Student: The target is a NUDIX domain-containing protein from Ruegeria.

Target sequence: MSKTRRAADTTGKLYAQAAALPLRLSNASKVEVLMVTSRDTGRWVPPKGWTNKRKSPWSSAKIEAWEEAGAIGAISKTPLGTYDYNKILNDGTAITCRVTLYPMVVQKLSKKWKEKHERTRCWFSPEQAARRVCEPELGAMISSIDARPDWLRKMLKKYPSV

Starting binder: MSLVERLGLDDDDFLEELARAMFYWNTIVDDLELDLGLPKTVDEFFEYMSKPENRERFLEFFREYVPDDEEQYEHIKKVLKRVGEAQ

Co-folded model of the target and the binder:
């Protein structure tokens, strides 16, 4: 089944997606954020995909982190927030997508994954990642991660790297 | 020495496939709030799936949870077949 939604009608409906913000602590105990390139634009984005009735939105985000970035780990069920972006469909129609962003602690970064040959992945500091994204609300959420070291330490203690 | 190493099943490709399968199992069990095991290591997952009923249950759940991904279903099926053959 195609994951591409039909173009929005003229009422401006929002189409729901879920994204993972994959996180680790570097050897220098600094927070790092995993980003991937979008196939459509080549821009740096968090791994994301459409939501559906079969899966919770955080599970959808967790699966997209695996498929797009090769990242396996523990995802928070509490989002950081949402951001909107415009997506151009194959027929040229623009729709507005609302993305719910879930922080994820990476336990393993696989060497082989579904979209390895279609995307580049890279670790950034939160400041570097925030500068690379186009959406202001996304940039703000990424920057906020520096203010949450206790949460990340608690998650890493509960879900250590493998 | 881990269980998979003692069985000669510790090549990188198979260990990666076990990790992928465990990821899906744990995601399904957690998301659907099932009262089933949540292995934390590849060895624990391998041992959990040594029981045929758990392998059959995984394939049923995966088909219902991700009905459109035949490729991933076949990868999981191949992994579980190797687990069964090692018993």
């Amino acid at each position: 089944m195609s994951k591409t939604r039909r173009a929005a009608d003229t009422t401006g409906k929002l189409y729901a997606q879920a994204a993972a913000l994959p996180l680790r602590l570097s050897n220098a105990s600094k927070v790092e954020v995993l980003m991937v390139t979008s196939r459509d634009t080549g821009r740096w984005v968090p791994p994301k995909g459409w939501t559906n009735k079969r899966k919770s939105p955080w599970s959808s985000a967790k699966i997209e982190a695996w498929e797009e970035a090769g990242a396996i780990g523990a995802i928070s069920k509490t989002p950081l927030g949402t951001y909107d972006y415009n997506k151009i469909l194959n027929d040229g129609t623009a729709i507005t997508c609302r993305v719910t962003l879930y922080p994820m602690v990476v336990q393993k970064l696989s060497k082989k994954w579904k979209e390895k040959h279609e995307r580049t992945r890279c670790w950034f500091s939160p400041e570097q990642a925030a500068r690379r994204v186009c959406e202001p609300e996304l940039g703000a959420m990424i920057s906020s991660i520096d203010a949450r070291p206790d949460w990340l330490r608690k998650m890493l203690k509960k879900y250590p790297s493998v | 020495m881990s269980l998979v190493e003692r069985l000669g099943l510790d090549d990188d490709d198979f260990l990666e496939e076990l990790a992928r399968a465990m990821f899906y199992w744990n995601t399904i069990v957690d998301d659907l709030e099932l009262d089933l095991g949540l292995p934390k290591t590849v060895d624990e997952f391998f041992e959990y799936m040594s029981k045929p009923e758990n392998r059959e249950r995984f394939l049923e759940f995966f088909r219902e949870y991700v009905p459109d991904d035949e490729e991933q279903y076949e990868h999981i099926k191949k992994v579980l077949k190797r687990v069964g053959e090692a018993q």

Tutor: All structures and binding effects here are computed, not measured.

Student: Where does the binder replacement Y65→T stand relative to the starting design?

Tutor: Far behind in predicted binding. Y65, in the binder's fourth helix, lies against target K55 and hydrogen-bonds to it through its backbone. With threonine, the binder cannot be placed reliably, which suggests that the large ring helps seat it. The start remains the incumbent, our best design so far.

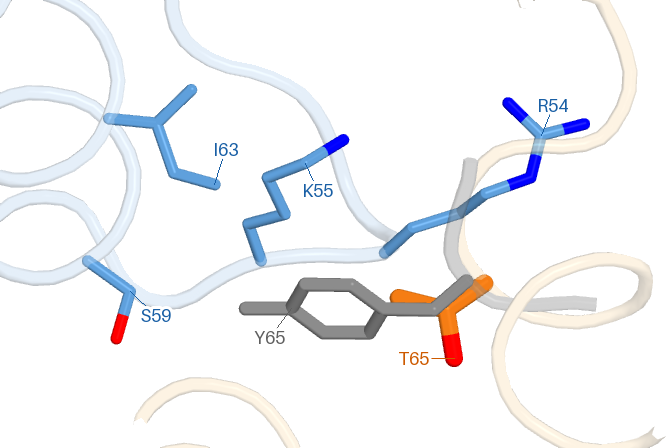
Y65→T is laid onto the earlier pose, with the old side chain gray, the new one orange, and target R54, K55, S59 and I63 blue. These views use one predicted model apiece and draw its polar contacts as dashes; the discussion ignores those that don't recur across predictions.

Student: Does V66→Q weaken or strengthen the association?

Tutor: It is predicted to strengthen it greatly. This loop valine only grazes target K55, whereas glutamine rests against it and hydrogen-bonds to target K55 and E67. A longer, polar side chain seems to suit this charged patch, even though binder D30 loses its salt bridge to target K77. This variant becomes the incumbent.

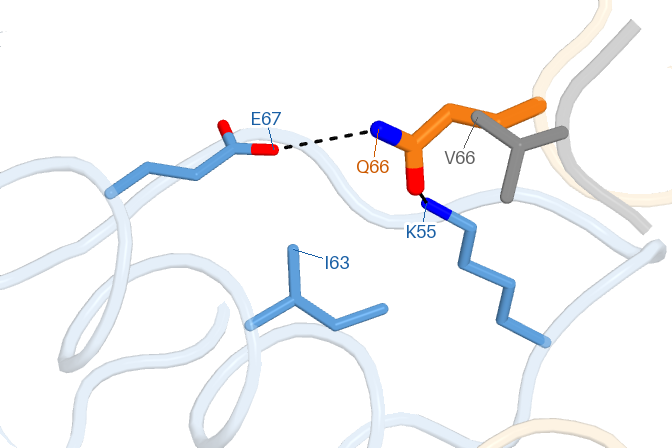
V66→Q is shown with target K55, I63 and E67.

Student: Does R20→V give better affinity than the incumbent has?

Tutor: Yes, better predicted affinity, so it is carried forward. At this position in helix 2, both side chains lie against target W66. Compact valine may cover the ring without bringing positive charge near the target's lysines. Binder E16 also gains a salt bridge to target K108, and binder Y24 meets target I63.

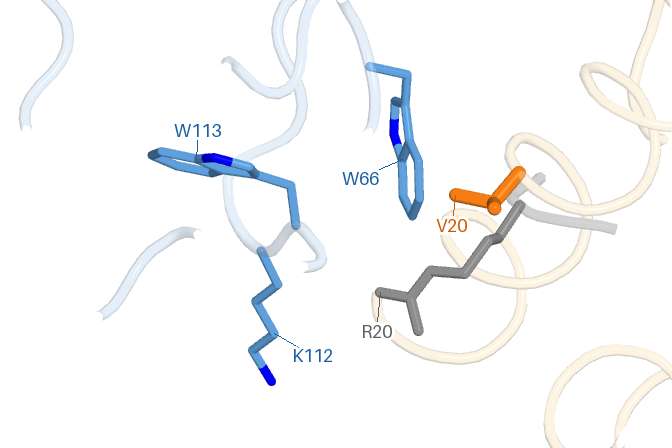
R20→V is shown with target W66, K112 and W113.

Student: Is the Y24→H version a better binder?

Tutor: No, they are predicted to be on par, and Y24 stays. This helix 2 tyrosine contacts target I63 and W66 and hydrogen-bonds to target E67. Histidine keeps only the W66 contact, while binder E16 shifts from target K108 toward S110 and K111. A smaller ring may be enough here.

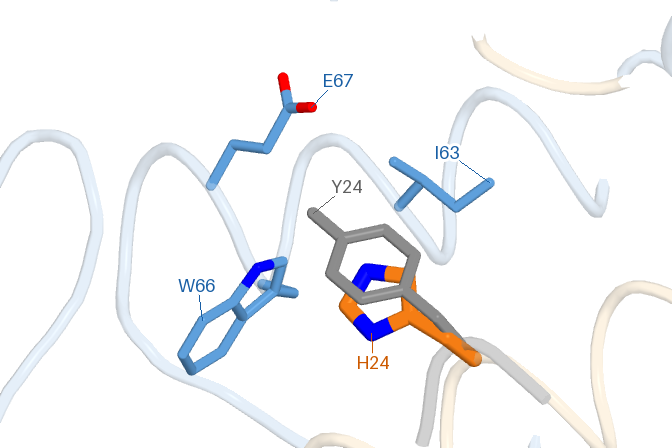
Y24→H appears beside target I63, W66 and E67.

Student: Is V20→T a favourable replacement?

Tutor: It is neutral for modelled binding, so valine remains. Threonine has a similar branched shape and also sits against target W66, which probably explains the tie. Binder Y24 loses its contact with target I63 at no evident cost.

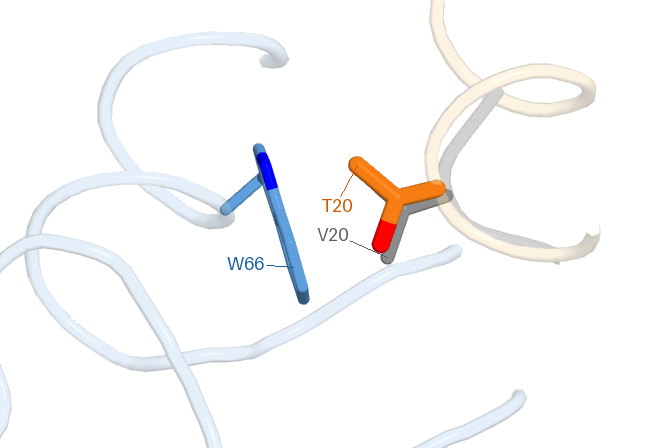
V20→T appears beside target W66.

Student: Where does Y65→Q stand against the incumbent?

Tutor: Behind it in predicted binding. Tyrosine now contacts target K55 and I63, with a backbone hydrogen bond to target R54. Glutamine offers only a backbone bond to K55, and binder Q66 stops resting on that lysine. The ring's broad surface is probably what is missed.

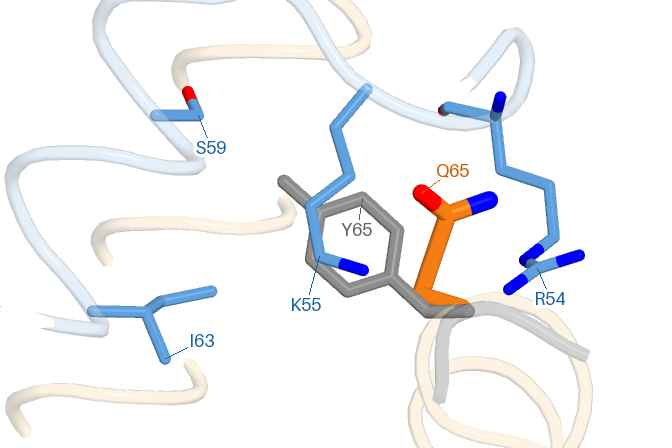
Y65→Q is drawn with target R54, K55, S59 and I63.

Student: Do K40→L and E64→Y together weaken or strengthen the association?

Tutor: They weaken the modelled association. Binder K40, in a loop, only brushes target V162, and leucine has no lasting contact. In helix 4, tyrosine turns a glancing contact with target R54 into close packing and a backbone hydrogen bond. These contacts don't explain the decline, and the trial cannot separate the replacements.

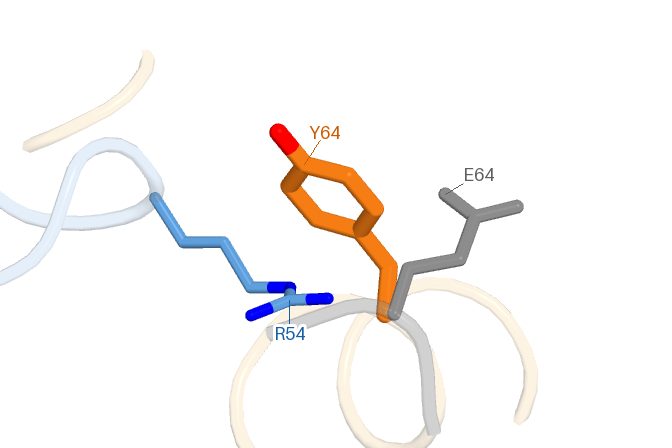
E64→Y is drawn with target R54.

Student: Does D69→W with Q72→I give better affinity?

Tutor: No, far poorer predicted affinity. Binder loop residue D69 forms a salt bridge with target K114, despite lying near the negative target E67, and Q72 in helix 5 skims target W66. Neither new side chain holds a contact. Binder D68 takes over the bridge, but binder Y65 and Q66 lose packing against target I63 and K55, respectively. The pair may disturb the loop.

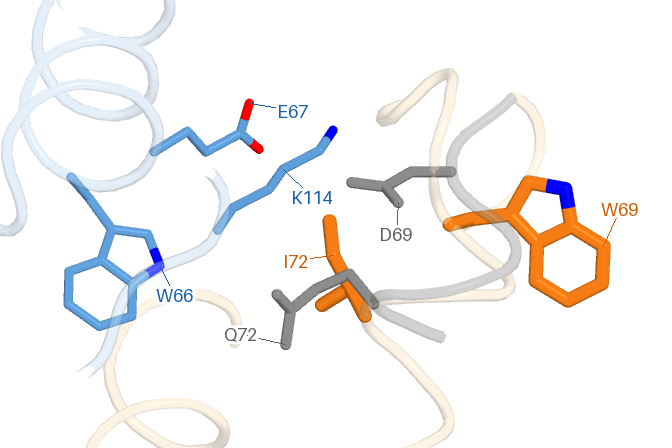
D69→W and Q72→I are shown with target W66, E67 and K114.

Student: Is the R57→I version a better binder?

Tutor: No, it is predicted to be poorer. Neither side chain at this helix 4 position stays in touch with the target. Binder Y65 gains a backbone hydrogen bond to target K55 while binder Q66 loses its packing there, so the effect may be indirect, but its cause is unclear.

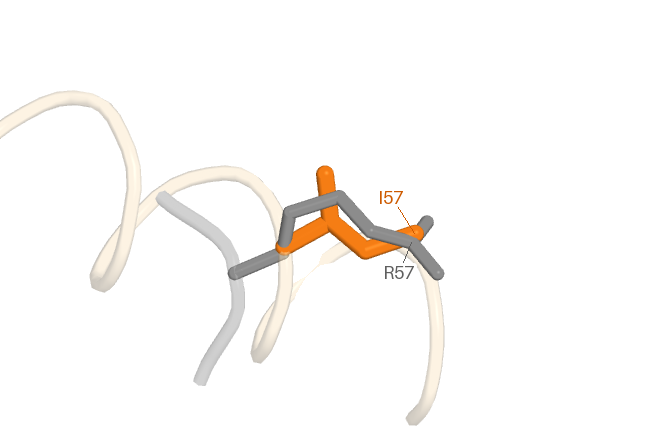
R57→I is shown with no target residue close enough to draw.

Student: Is Y65→D favourable for binding?

Tutor: No, it is strongly unfavourable in the predictions. Aspartate still touches target K55 and adds a salt bridge to it, but lacks tyrosine's contacts with target I63 and R54. Binder Q66 also loses its hold on target K55 and E67. A charge pair apparently cannot make up for the ring and the neighbouring bonds.

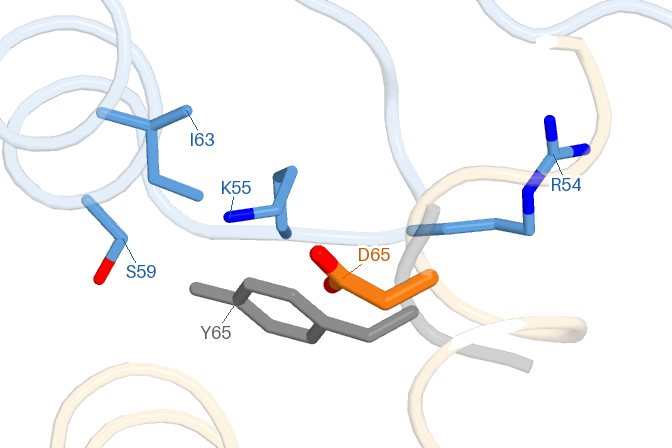
Y65→D appears with target R54, K55, S59 and I63.

Student: Where does Y24→K stand relative to the incumbent?

Tutor: Far behind in computed binding. Lysine gives up tyrosine's contacts with target I63 and E67 and scarcely reaches target W66. Binder F23 and Y65 also come away from I63. Since histidine keeps the W66 contact and is tolerated, a ring against that tryptophan seems more important than the hydrogen bond.

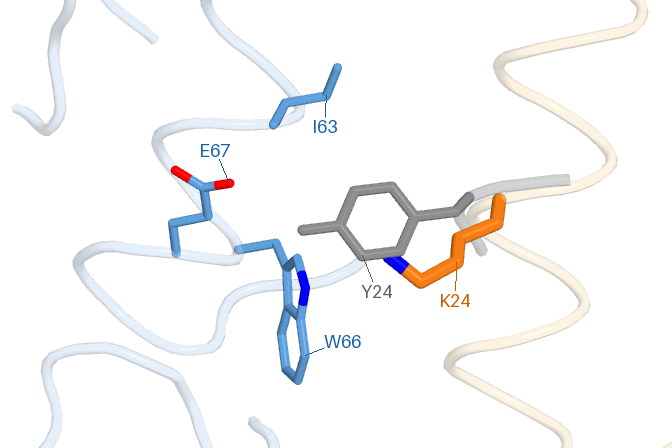
Y24→K appears with target I63, W66 and E67.

Student: Does combining E16→T and D31→V weaken or strengthen the association?

Tutor: It is expected to weaken it greatly. In helix 2, binder E16 pairs with target K108 and hydrogen-bonds to target S110, while binder D31 hydrogen-bonds to target S56 and S59. The variant has no dependable bound arrangement. These carboxylates may fasten both ends of the helix's binding face, though this trial isolates neither.

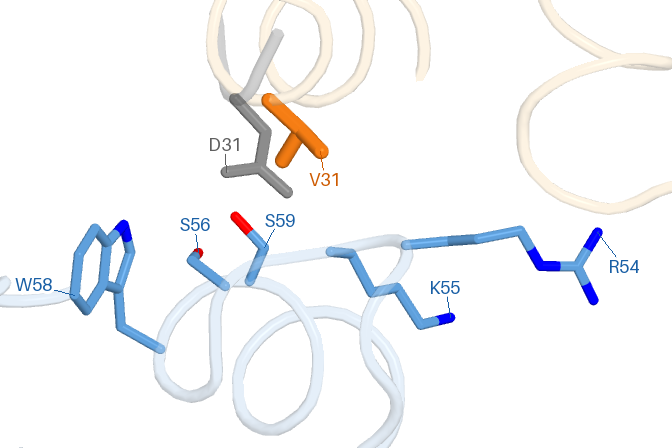
D31→V is drawn with target R54, K55, S56, W58 and S59.

Student: Do A19→E and F46→V give better affinity?

Tutor: Yes, better predicted affinity, and both enter the incumbent. In helix 2, alanine hardly reaches target K108, whereas glutamate lies along it and forms a salt bridge. Binder E16 trades that lysine for contacts with target S110 and K111. Position 46, in helix 3, has no stable target contact either way. The new bridge is a plausible cause, but neither replacement is tested alone.

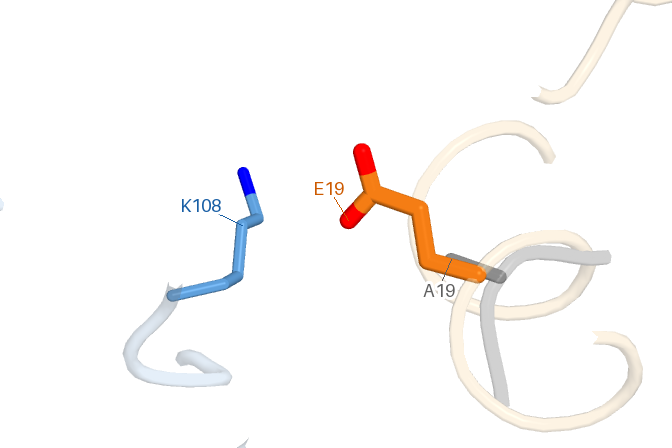
A19→E is drawn with target K108.

Student: Is the version with E64→D and Q72→I a better binder?

Tutor: No, their predicted binding is on par, so neither replacement is kept. Aspartate, like glutamate, only brushes target R54. Isoleucine settles against target W66 and K114, which glutamine merely skims, while binder D31 loses packing against target S56. The added contact brings no evident net gain.

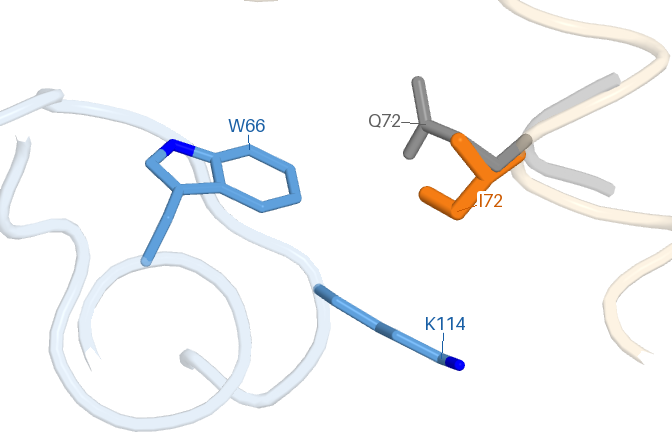
Q72→I is shown with target W66 and K114.

Student: Is E16→R a favourable replacement?

Tutor: No, it is predicted to be highly unfavourable. Glutamate nestles against target S110 and K111 and hydrogen-bonds to the backbone of target K111 and K112. With arginine, no convincing placement emerges. Its positive charge is probably repelled by this lysine-rich loop, and it cannot accept hydrogen bonds as a carboxylate does.

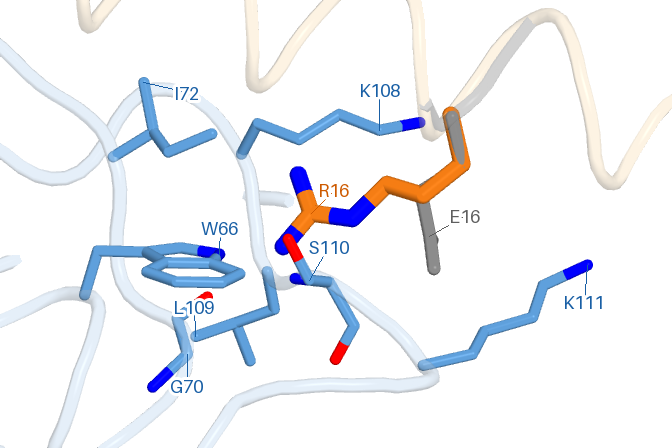
E16→R is laid onto the earlier pose, near target residues including K108, S110 and K111.

Student: Where does D31→T with E64→W stand against the incumbent?

Tutor: Far behind in predicted binding. Threonine keeps the hydrogen bond to target S59 but loses aspartate's bonds to the side chain and backbone of target S56. Tryptophan gains packing and a backbone bond with target R54, while binder Q66 loses packing against target K55. Losing the S56 bonds may be costly, but the bulky tryptophan could also contribute.

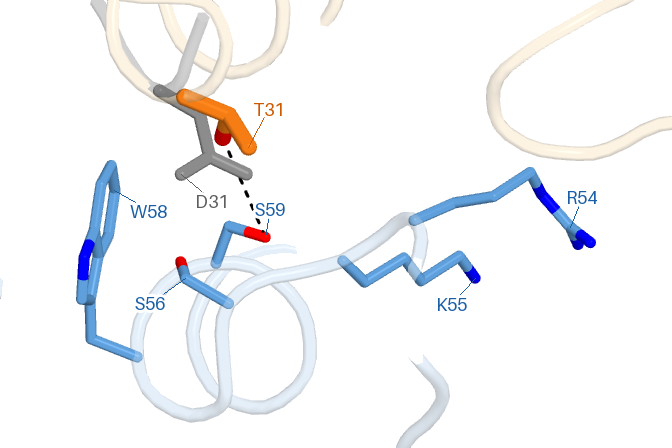
D31→T is shown with target R54, K55, S56, W58 and S59.

Student: Which design is best overall?

Tutor: The one carrying A19→E, R20→V, F46→V and V66→Q. It has a confidently modelled interface and is predicted to bind far better than the start.

Its sequence: MSLVERLGLDDDDFLEELEVAMFYWNTIVDDLELDLGLPKTVDEFVEYMSKPENRERFLEFFREYQPDDEEQYEHIKKVLKRVGEAQ

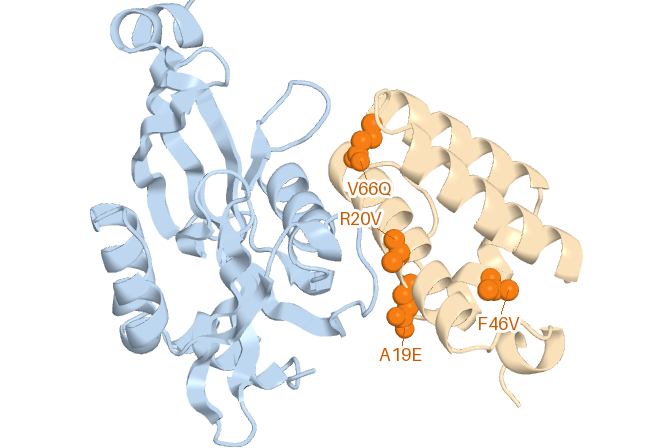
The whole final complex shows the target in pale blue, the binder in pale orange, and side chains that differ from the start as orange spheres.

Student: What does this target want from a binder?

Tutor: The predictions favour a helix that covers target I63 and W66, with a small branched residue at binder position 20 and a ring at 24. Binder F23 and T27 share this face but are never varied. Acidic binder residues flank it: E16 for the backbone of target K111 and K112, E19 for target K108, and D31 for target S56 and S59, although the evidence for E19 and D31 comes from paired replacements.

Beside that helix, the predictions favour binder Y65 against target K55 and I63, and binder Q66 linking target K55 and E67. They disfavour arginine at binder position 16, lysine at 24, isoleucine at 57, and smaller polar or acidic residues at 65. Large aromatics at 64 or 69 also warrant caution, though they appear only alongside other replacements.